Residue replacements in a minibinder against ACR from Rhodobacterales

Target sequence: MTRTALFSFLTTIATATAAFSACSETHVDLKGDWGQARFMVEVADDPAERSQGLMNRENMARSAGMLFVYEFPQRVAFWMRNTLIPLDMIFLDDTGTVQRVHENAIPLDETAIPGGDNIQYVLEINAGLAALYGIDEGTVLRHPSIGENAVWGCKDEN

Starting binder sequence: QFDPKKVGEFLAENLSEEEGKELIKFLMKRADANGDEEFVIALMTIFMAYMYEKTGLPGPINFDDF

Backbone model:
Amino acid sequence: MTRTALFSFLTTIATATAAFSACSETHVDLKGDWGQARFMVEVADDPAERSQGLMNRENMARSAGMLFVYEFPQRVAFWMRNTLIPLDMIFLDDTGTVQRVHENAIPLDETAIPGGDNIQYVLEINAGLAALYGIDEGTVLRHPSIGENAVWGCKDEN
Amino acid sequence: QFDPKKVGEFLAENLSEEEGKELIKFLMKRADANGDEEFVIALMTIFMAYMYEKTGLPGPINFDDF
């Protein structure tokens, strides 16, 4: 009898997704076979903002993150120099599709973290959350910064 | 022990910005051809340390900009 499982949190999740607002500069939405999630973000879209990133911050709210935006796809690497918060790094192509997830980046570790070859967006969130939600390759991200090639456009219904 | 960060700092002290970029681009191309992921990471770390010493900007690095 599956009615009880269907009634419980699947119904609750569906209600929560129906409450999702449209695209906004202040949040990203992600979806995949695992479901959907929303993070409140600061956007780093110029060299100075991207260079600073989350450096020297002592904490970050569980649902917060930073979206790094490049003008075009490129081969990127990140590091944890001056970065005190353990992070997951999610690397996305020009369509907003996740190409690589680096979990549990180590604070202050200056070893390069390769992001991949055709990366235009990077989402940094608190460490452990990518695994918790199941965020993986093929997950898609929605945000106004994703350009014309977005597979999940801001005008899309769901 | 090998320390890519110290190598990058040494290169920044001894090479011009153009010389350092060309050397690292050449080595990265060879490392990619060999498929040696650990060496690629070491070279990326060297280049990030080198660029930080040259520019003062500690942020992410674009490796396609030759």
């Amino acid at each position: 009898m599956t009615r009880t499982a269907l009634f419980s949190f699947l119904t609750t999740i569906a209600t929560a997704t129906a409450a999702f607002s449209a695209c906004s500069e202040t949040h990203v939405d992600l979806k995949g076979d695992w479901g959907q999630a929303r993070f409140m973000v600061e956007v780093a879209d110029d060299p100075a903002e991207r260079s600073q990133g989350l450096m020297n911050r002592e904490n970050m709210a569980r649902s917060a993150g930073m979206l790094f935006v490049y003008e075009f796809p490129q081969r990127v690497a990140f590091w944890m120099r001056n970065t005190l918060i353990p992070l997951d790094m999610i690397f996305l192509d020009d369509t907003g599709t996740v190409q690589r997830v680096h979990e549990n980046a180590i604070p202050l570790d200056e070893t390069a973290i390769p992001g991949g070859d055709n990366i235009q967006y990077v989402l940094e969130i608190n460490a452990g959350l990518a695994a918790l939600y199941g965020i993986d390759e093929g997950t898609v991200l929605r945000h106004p910064s994703i350009g014309e090639n977005a597979v999940w456009g801001c005008k899309d219904e769901n | 022990q090998f320390d890519p960060k110290k190598v990058g700092e040494f290169l920044a002290e001894n090479l011009s910005e153009e010389e350092g970029k060309e050397l690292i681009k050449f080595l990265m191309k060879r490392a990619d051809a060999n498929g040696d992921e650990e060496f690629v990471i070491a070279l990326m770390t060297i280049f990030m340390a080198y660029m930080y010493e040259k520019t003062g900007l500690p942020g992410p690095i674009n490796f396609d900009d030759f």

All structures and outcomes described here were predicted by computation, and none was measured in an experiment.

Step 1. Phe63Met altered a binder loop residue that lay against target Arg75 and Ala77 and shared a backbone hydrogen bond with Arg75. The replacement was predicted to be tolerated, and the parent sequence, the best design so far, stayed unchanged. Methionine gave up Ala77 but kept both interactions with Arg75, suggesting that an aromatic ring was not essential.

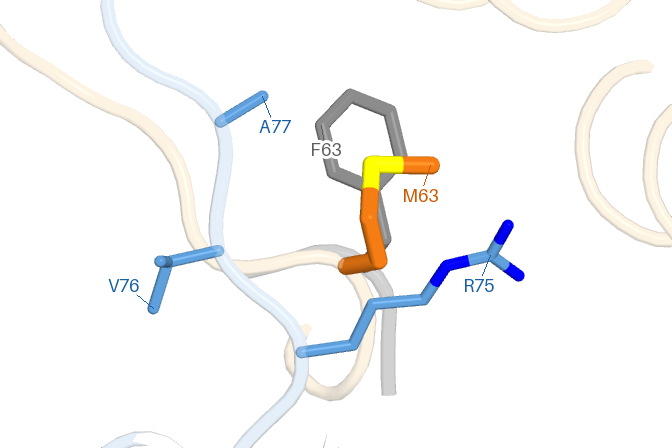
Phe63Met near target Arg75, Val76 and Ala77, with the old side chain in gray, the new one in orange and target residues in blue. Throughout, dashed lines are the polar contacts of just the one model drawn; the description keeps to bonds found in a majority of the models.

Step 2. Pro60Trp replaced a loop proline resting on target Phe78. It underperformed in silico. The indole reached target Arg50 and Tyr70 as well as Phe78, but binder Pro58 lost its backbone hydrogen bond to target Trp79. Proline's rigid ring may have held the loop in shape for that bond.

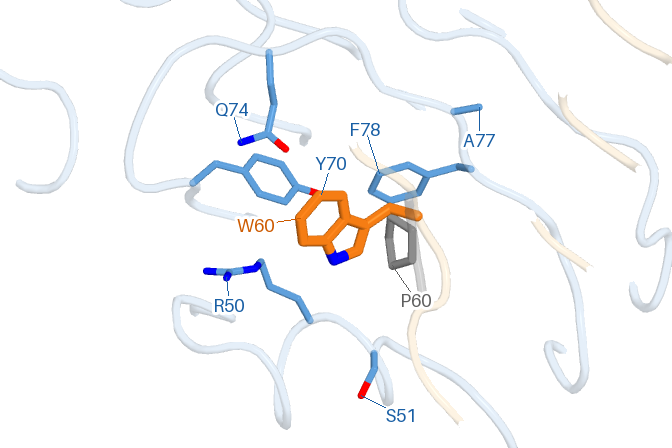
Pro60Trp among target Arg50, Tyr70 and Phe78.

Step 3. Ala49His enlarged a helix 3 residue that only grazed target Trp79. It was predicted to be strongly advantageous and entered the parent sequence. Histidine lay against target Trp79 and Glu110, while binder Lys5 lost its contact and salt bridge with Glu110. A flat, polar ring plausibly suited a spot bordered by an indole and a carboxylate.

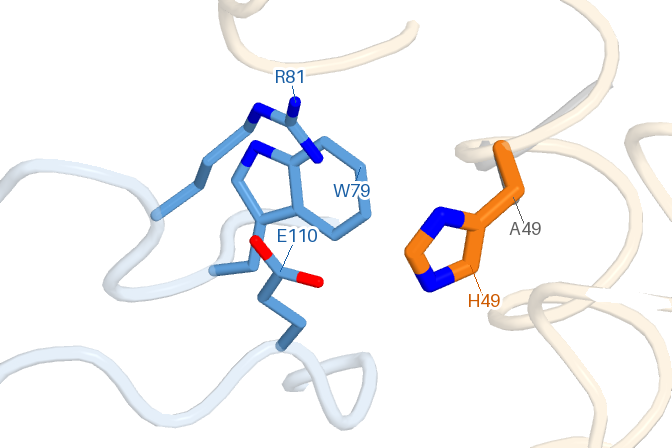
Ala49His beside target Trp79, Arg81 and Glu110.

Step 4. Glu37Leu + His49Lys changed two helix 3 residues, the glutamate brushing target Arg100 and the histidine touching target Trp79 and Glu110. The pair was predicted to be severely damaging. Leu37 found no lasting partner, and Lys49 traded the histidine's contacts for a place near target Arg81. Charge repulsion there was a likely cost, though the two replacements were not separated.

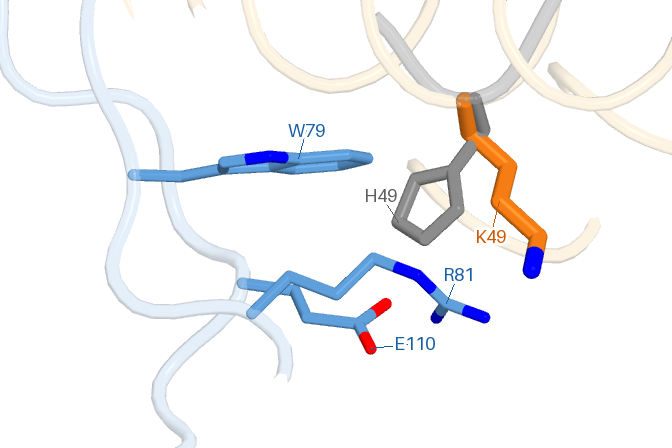
His49Lys near target Trp79, Arg81 and Glu110.

Step 5. His49Leu + Phe63Gln replaced the histidine at target Trp79 and Glu110 and the phenylalanine at target Arg75 and Ala77. This design underperformed badly in silico. Leu49 retained only Trp79, and Gln63 kept its backbone bond but shifted its side-chain contact to target Gln74. Binder Asn62 and Asp64 also lost hydrogen bonds, so either a poorer fit at 49 or a loosened loop could have been responsible.

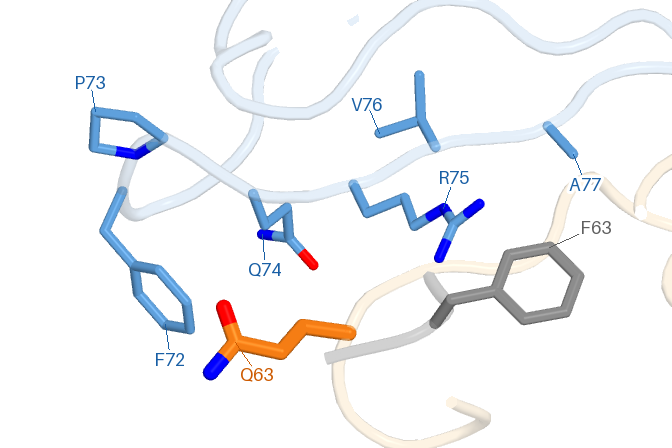
Phe63Gln alongside target Gln74, Arg75 and Ala77.

Step 6. In Met44Gly + Asn62Asp, the helix 3 methionine had touched target Arg75 and Pro114, and the loop asparagine had hydrogen-bonded to target Gln74. Heavy damage was predicted. Gly44 merely skimmed target Ala112, while Asp62 met target Tyr70 and Gln74 without the hydrogen bond. Glycine probably left a gap and destabilized the helix, although the aspartate may have contributed.

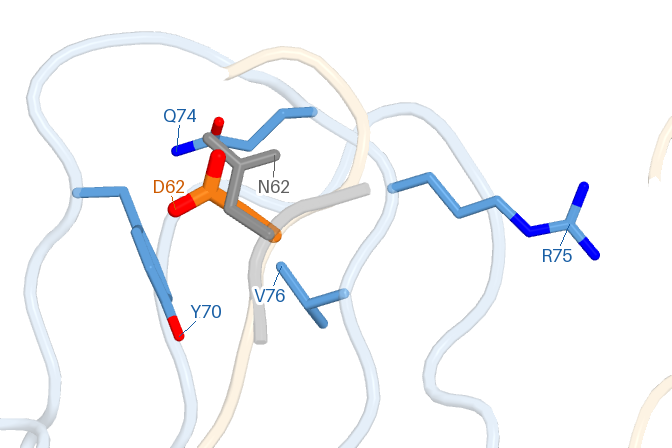
Asn62Asp near target Tyr70 and Gln74.

Step 7. Pro58Arg + Asn62Leu removed a loop proline that touched target Met55 and bonded through its backbone to target Trp79, along with the asparagine at target Gln74. The parent sequence outperformed this variant in silico. Leu62 nestled against target Tyr70, Gln74 and Val76, but Arg58 made only glancing contacts. The lost proline anchor seemed the likelier cause, though it was not tested alone.

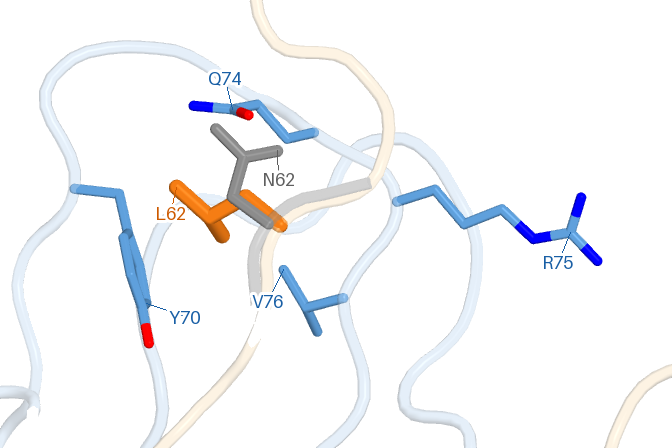
Asn62Leu against target Tyr70, Gln74 and Val76.

Step 8. Thr45Leu + Pro60Ile changed the helix 3 threonine that hydrogen-bonded to the backbone of target Ala112 and the proline on target Phe78. The combination was predicted to be highly damaging. The binder could not be placed reliably, so contacts offered no explanation. Losing the threonine hydroxyl, the proline's rigidity or both may have mattered.

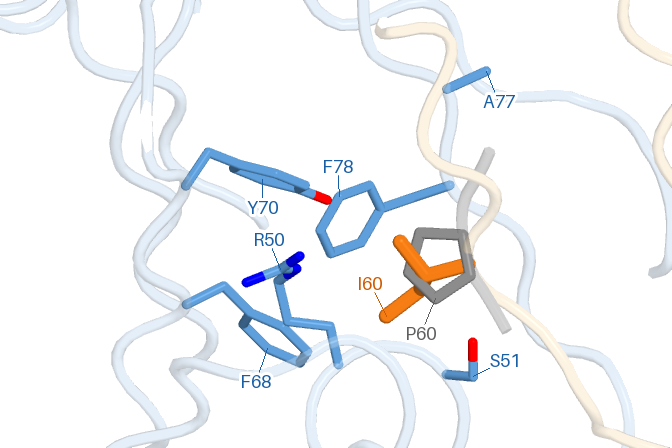
Pro60Ile with target Arg50, Tyr70 and Phe78.

Step 9. Met44Trp put a bulky ring in place of the methionine lying against target Arg75 and Pro114. In silico it underperformed by a wide margin. Tryptophan additionally reached target Val76, Ala77 and Ala112, but the binder shifted, and its Phe63 lost target Ala77 while its Asp64 lost a hydrogen bond to the Arg75 backbone. The ring apparently needed more room than the site offered.

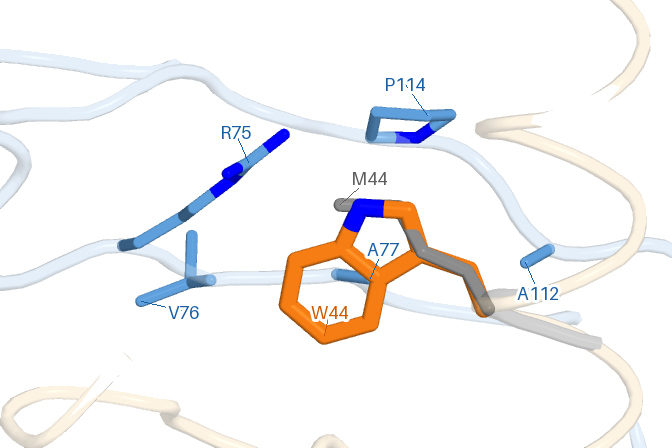
Met44Trp among target Arg75, Ala77, Ala112 and Pro114.

Step 10. Asn62Val + Asp64Asn changed the asparagine bonded to target Gln74 and a loop aspartate that touched Gln74 and Arg75 and bonded to the Arg75 backbone. The pair was predicted to be advantageous and joined His49 in the parent sequence. Val62 rested on target Tyr70 and Gln74, Asn64 kept the hydrogen bond, and binder Phe63 gained target Val76. Closer nonpolar packing may have helped, but neither replacement could be credited alone.

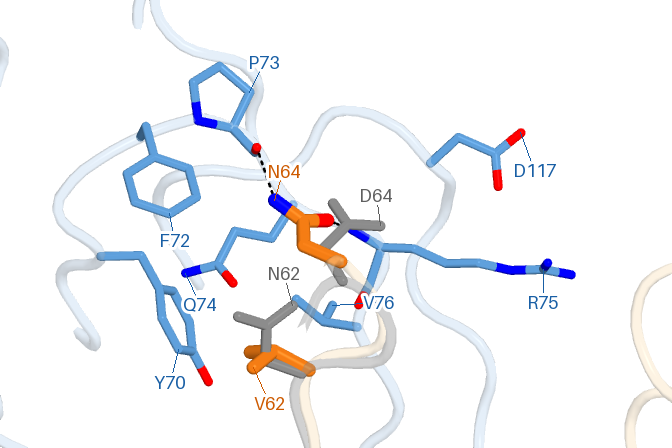
Asn62Val + Asp64Asn near target Tyr70, Gln74, Arg75 and Val76.

Step 11. Pro60Trp was tried on the updated parent sequence, where the proline still sat on target Phe78. It was predicted to be very damaging. Tryptophan contacted target Arg50, Phe68, Tyr70 and Phe78 and bonded to the Arg50 backbone. However, binder Pro58 lost its bond to target Trp79, and binder Gly59 switched its bond from target Ser51 to Trp79. The added contacts seemed to come at the price of a distorted loop.

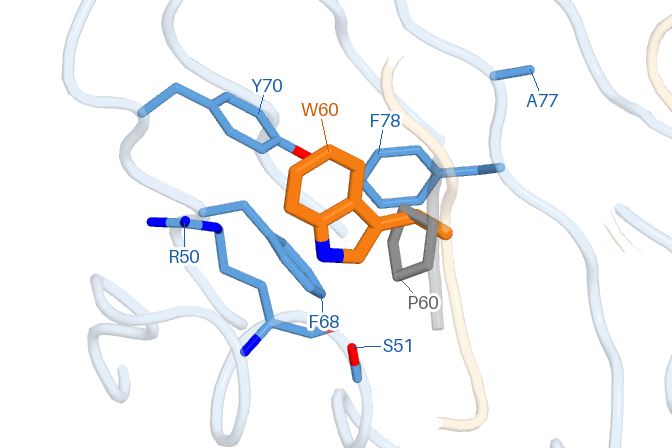
Pro60Trp surrounded by target Arg50, Phe68, Tyr70 and Phe78.

Step 12. Ile61His + Val62Pro altered a loop isoleucine that paired backbones with target Ala77 and the valine on target Tyr70 and Gln74. The pair was predicted to be tolerated but was not carried forward. His61 held no persistent contact, Pro62 kept the valine's partners, and binder Pro58 gained target Ser51. The contacts did not explain why losing the Ala77 bond cost so little.

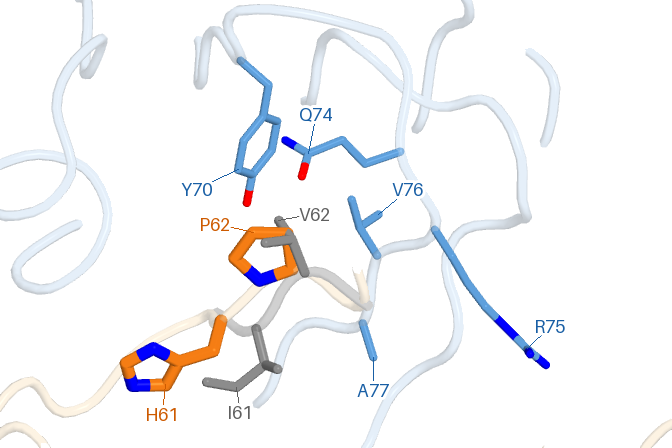
Ile61His + Val62Pro alongside target Tyr70, Gln74 and Ala77.

Step 13. His49Leu + Asn64Arg replaced the histidine at target Trp79 and Glu110 and the asparagine that touched target Gln74 and bonded to the Arg75 backbone. The variant underperformed in silico. Leu49 again lacked Glu110, and Arg64 did not settle against the target, perhaps because its charge disfavored the neighborhood of Arg75. Either loss could have accounted for the decline.

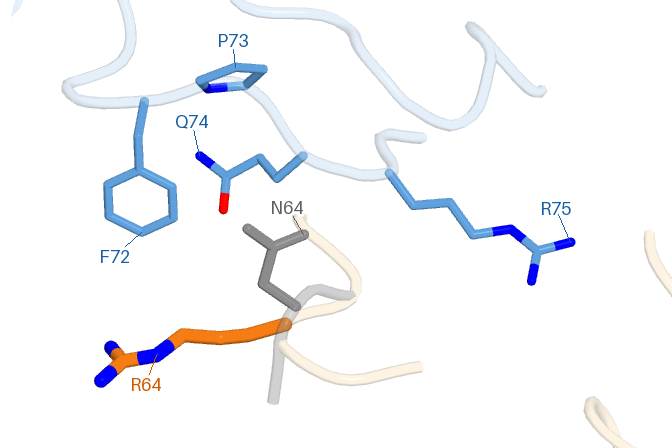
Asn64Arg near target Gln74 and Arg75.

Step 14. Met28Asp + Pro60Val changed a helix 2 methionine at the fringe of target Arg75 and the proline on target Phe78. The prediction was strongly damaging. Asp28 formed a salt bridge with Arg75 and Val60 added target Tyr70, yet binder Pro58 and Gly59 lost their backbone bonds to target Trp79 and Ser51. The resemblance to the tryptophan variants pointed to the missing proline, without clearing Asp28.

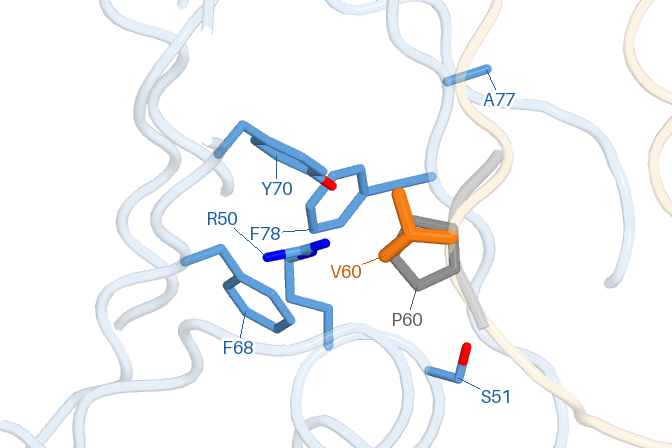
Pro60Val near target Ser51, Tyr70 and Phe78.

Step 15. Phe10Tyr added a hydroxyl to a helix 1 residue with no stable target contact. It was predicted to be tolerated, leaving the parent sequence as it was. Tyrosine also stayed clear of the target, which probably explained the neutral result.

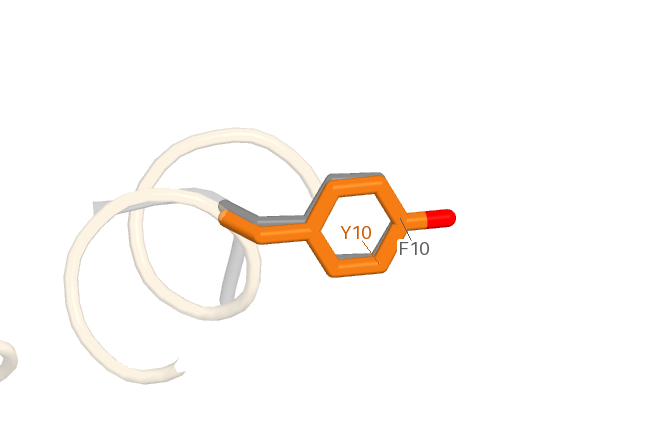
Phe10Tyr, with no target residue close enough to be drawn.

Step 16. Met44Phe + Thr45Val changed the methionine, here touching target Arg75, Ala77 and Pro114, and the threonine bonded to the backbone of target Ala112. This design fell far short of the parent sequence in silico, and no dependable binding arrangement emerged. Valine resembles threonine in shape but lacks its hydroxyl, so a lost hydrogen bond, crowding by phenylalanine or both were plausible causes.

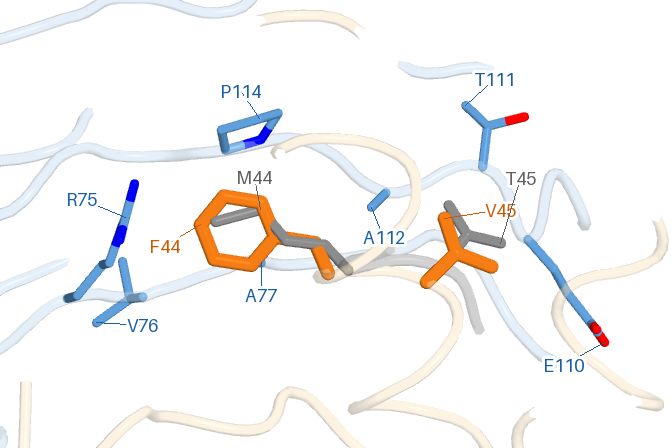
Met44Phe + Thr45Val with target Arg75, Ala77, Ala112 and Pro114.

Step 17. Lys29Arg + Phe47Tyr made conservative changes in helices 2 and 3, at residues without lasting target contacts. The pair outperformed the parent sequence in silico and was carried forward. Neither new side chain engaged the target, and binder Asn64 lost its contact with target Gln74. The interface did not explain the gain, which may have arisen within the binder's own fold.

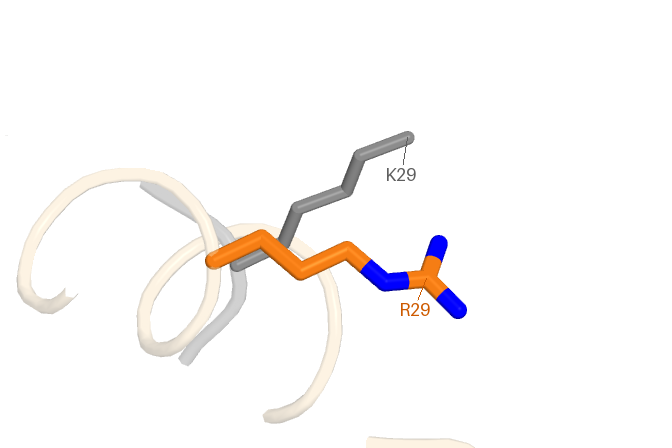
Lys29Arg, with no target residue near enough to be shown.

Step 18. Met44Phe + Met48Ala replaced the methionine at target Arg75 and Pro114 and another, a helical turn away, that spanned target Ala77, Phe78, Trp79 and Ala112. Together they were predicted to be severely damaging. Phe44 added Ala77 and Ala112, Ala48 retained only Trp79, and binder Phe63 lost target Val76 and Ala77. The larger ring apparently could not make up for the hollow at 48 and may itself have displaced Phe63.

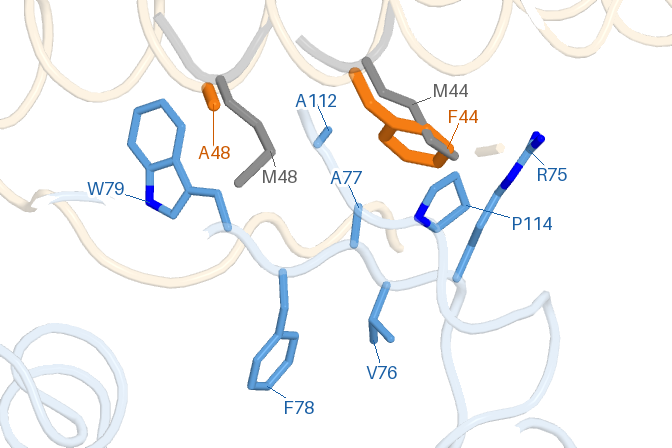
Met44Phe + Met48Ala facing target Arg75, Ala77, Trp79, Ala112 and Pro114.

Step 19. Met48Leu introduced a branched side chain where methionine touched target Ala77, Phe78, Trp79 and Ala112. It underperformed in silico. Leucine kept Trp79 and Ala112 but missed Ala77 and Phe78, although binder Met44 picked up Ala77. As with alanine, the shorter side chain seemed to lack methionine's reach.

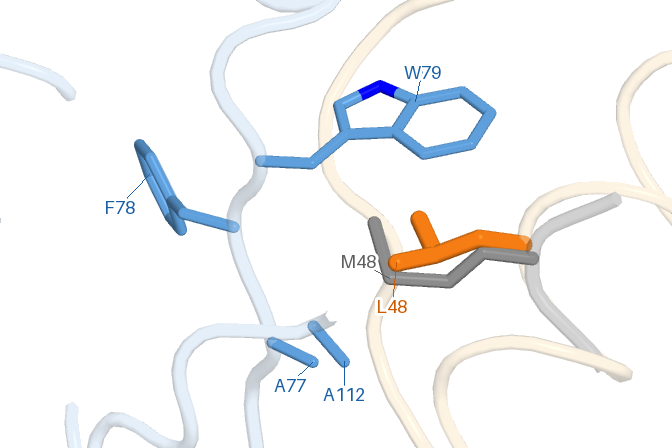
Met48Leu against target Ala77, Phe78, Trp79 and Ala112.

The best design overall came from step 17 and carried Lys29Arg + Phe47Tyr + Ala49His + Asn62Val + Asp64Asn. It far outperformed the starting binder in silico, and its interface was predicted with confidence.

Final binder sequence: QFDPKKVGEFLAENLSEEEGKELIKFLMRRADANGDEEFVIALMTIYMHYMYEKTGLPGPIVFNDF

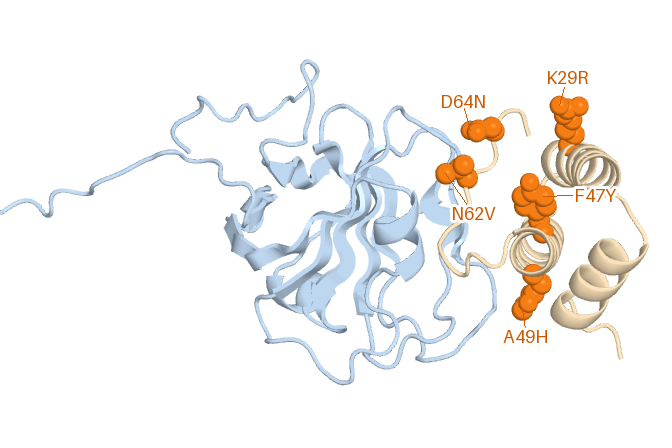
The whole final complex, with the target in pale blue, the binder in pale orange and side chains that differ from the start as orange spheres.

For this target, the predictions favored an interface built on binder helix 3 and the loop after it. On the helix, they favored flexible methionines at 44 and 48 to cover target Pro114 and the stretch from Arg75 to Trp79, a threonine hydroxyl at 45 for the Ala112 backbone, and histidine at 49 against Trp79 and Glu110. Binder Ile41 on target Pro114, Tyr52 on target Arg81 and the Asp32 salt bridge to target Arg75 supported this core but were never varied.

In the loop, the predictions favored prolines at 58 and 60, with backbone hydrogen bonds to target Ser51, Trp79 and Arg75. A compact nonpolar residue suited 62, beside target Tyr70 and Gln74, and phenylalanine or methionine suited 63. They argued against aromatic bulk at 44, shorter side chains at 48 and replacing Pro60, even when new contacts appeared. On the weaker evidence of paired replacements, they also disfavored glycine at 44, loss of the hydroxyl at 45, leucine at 49, glutamine at 63, and positive charge at 49, 58 or 64.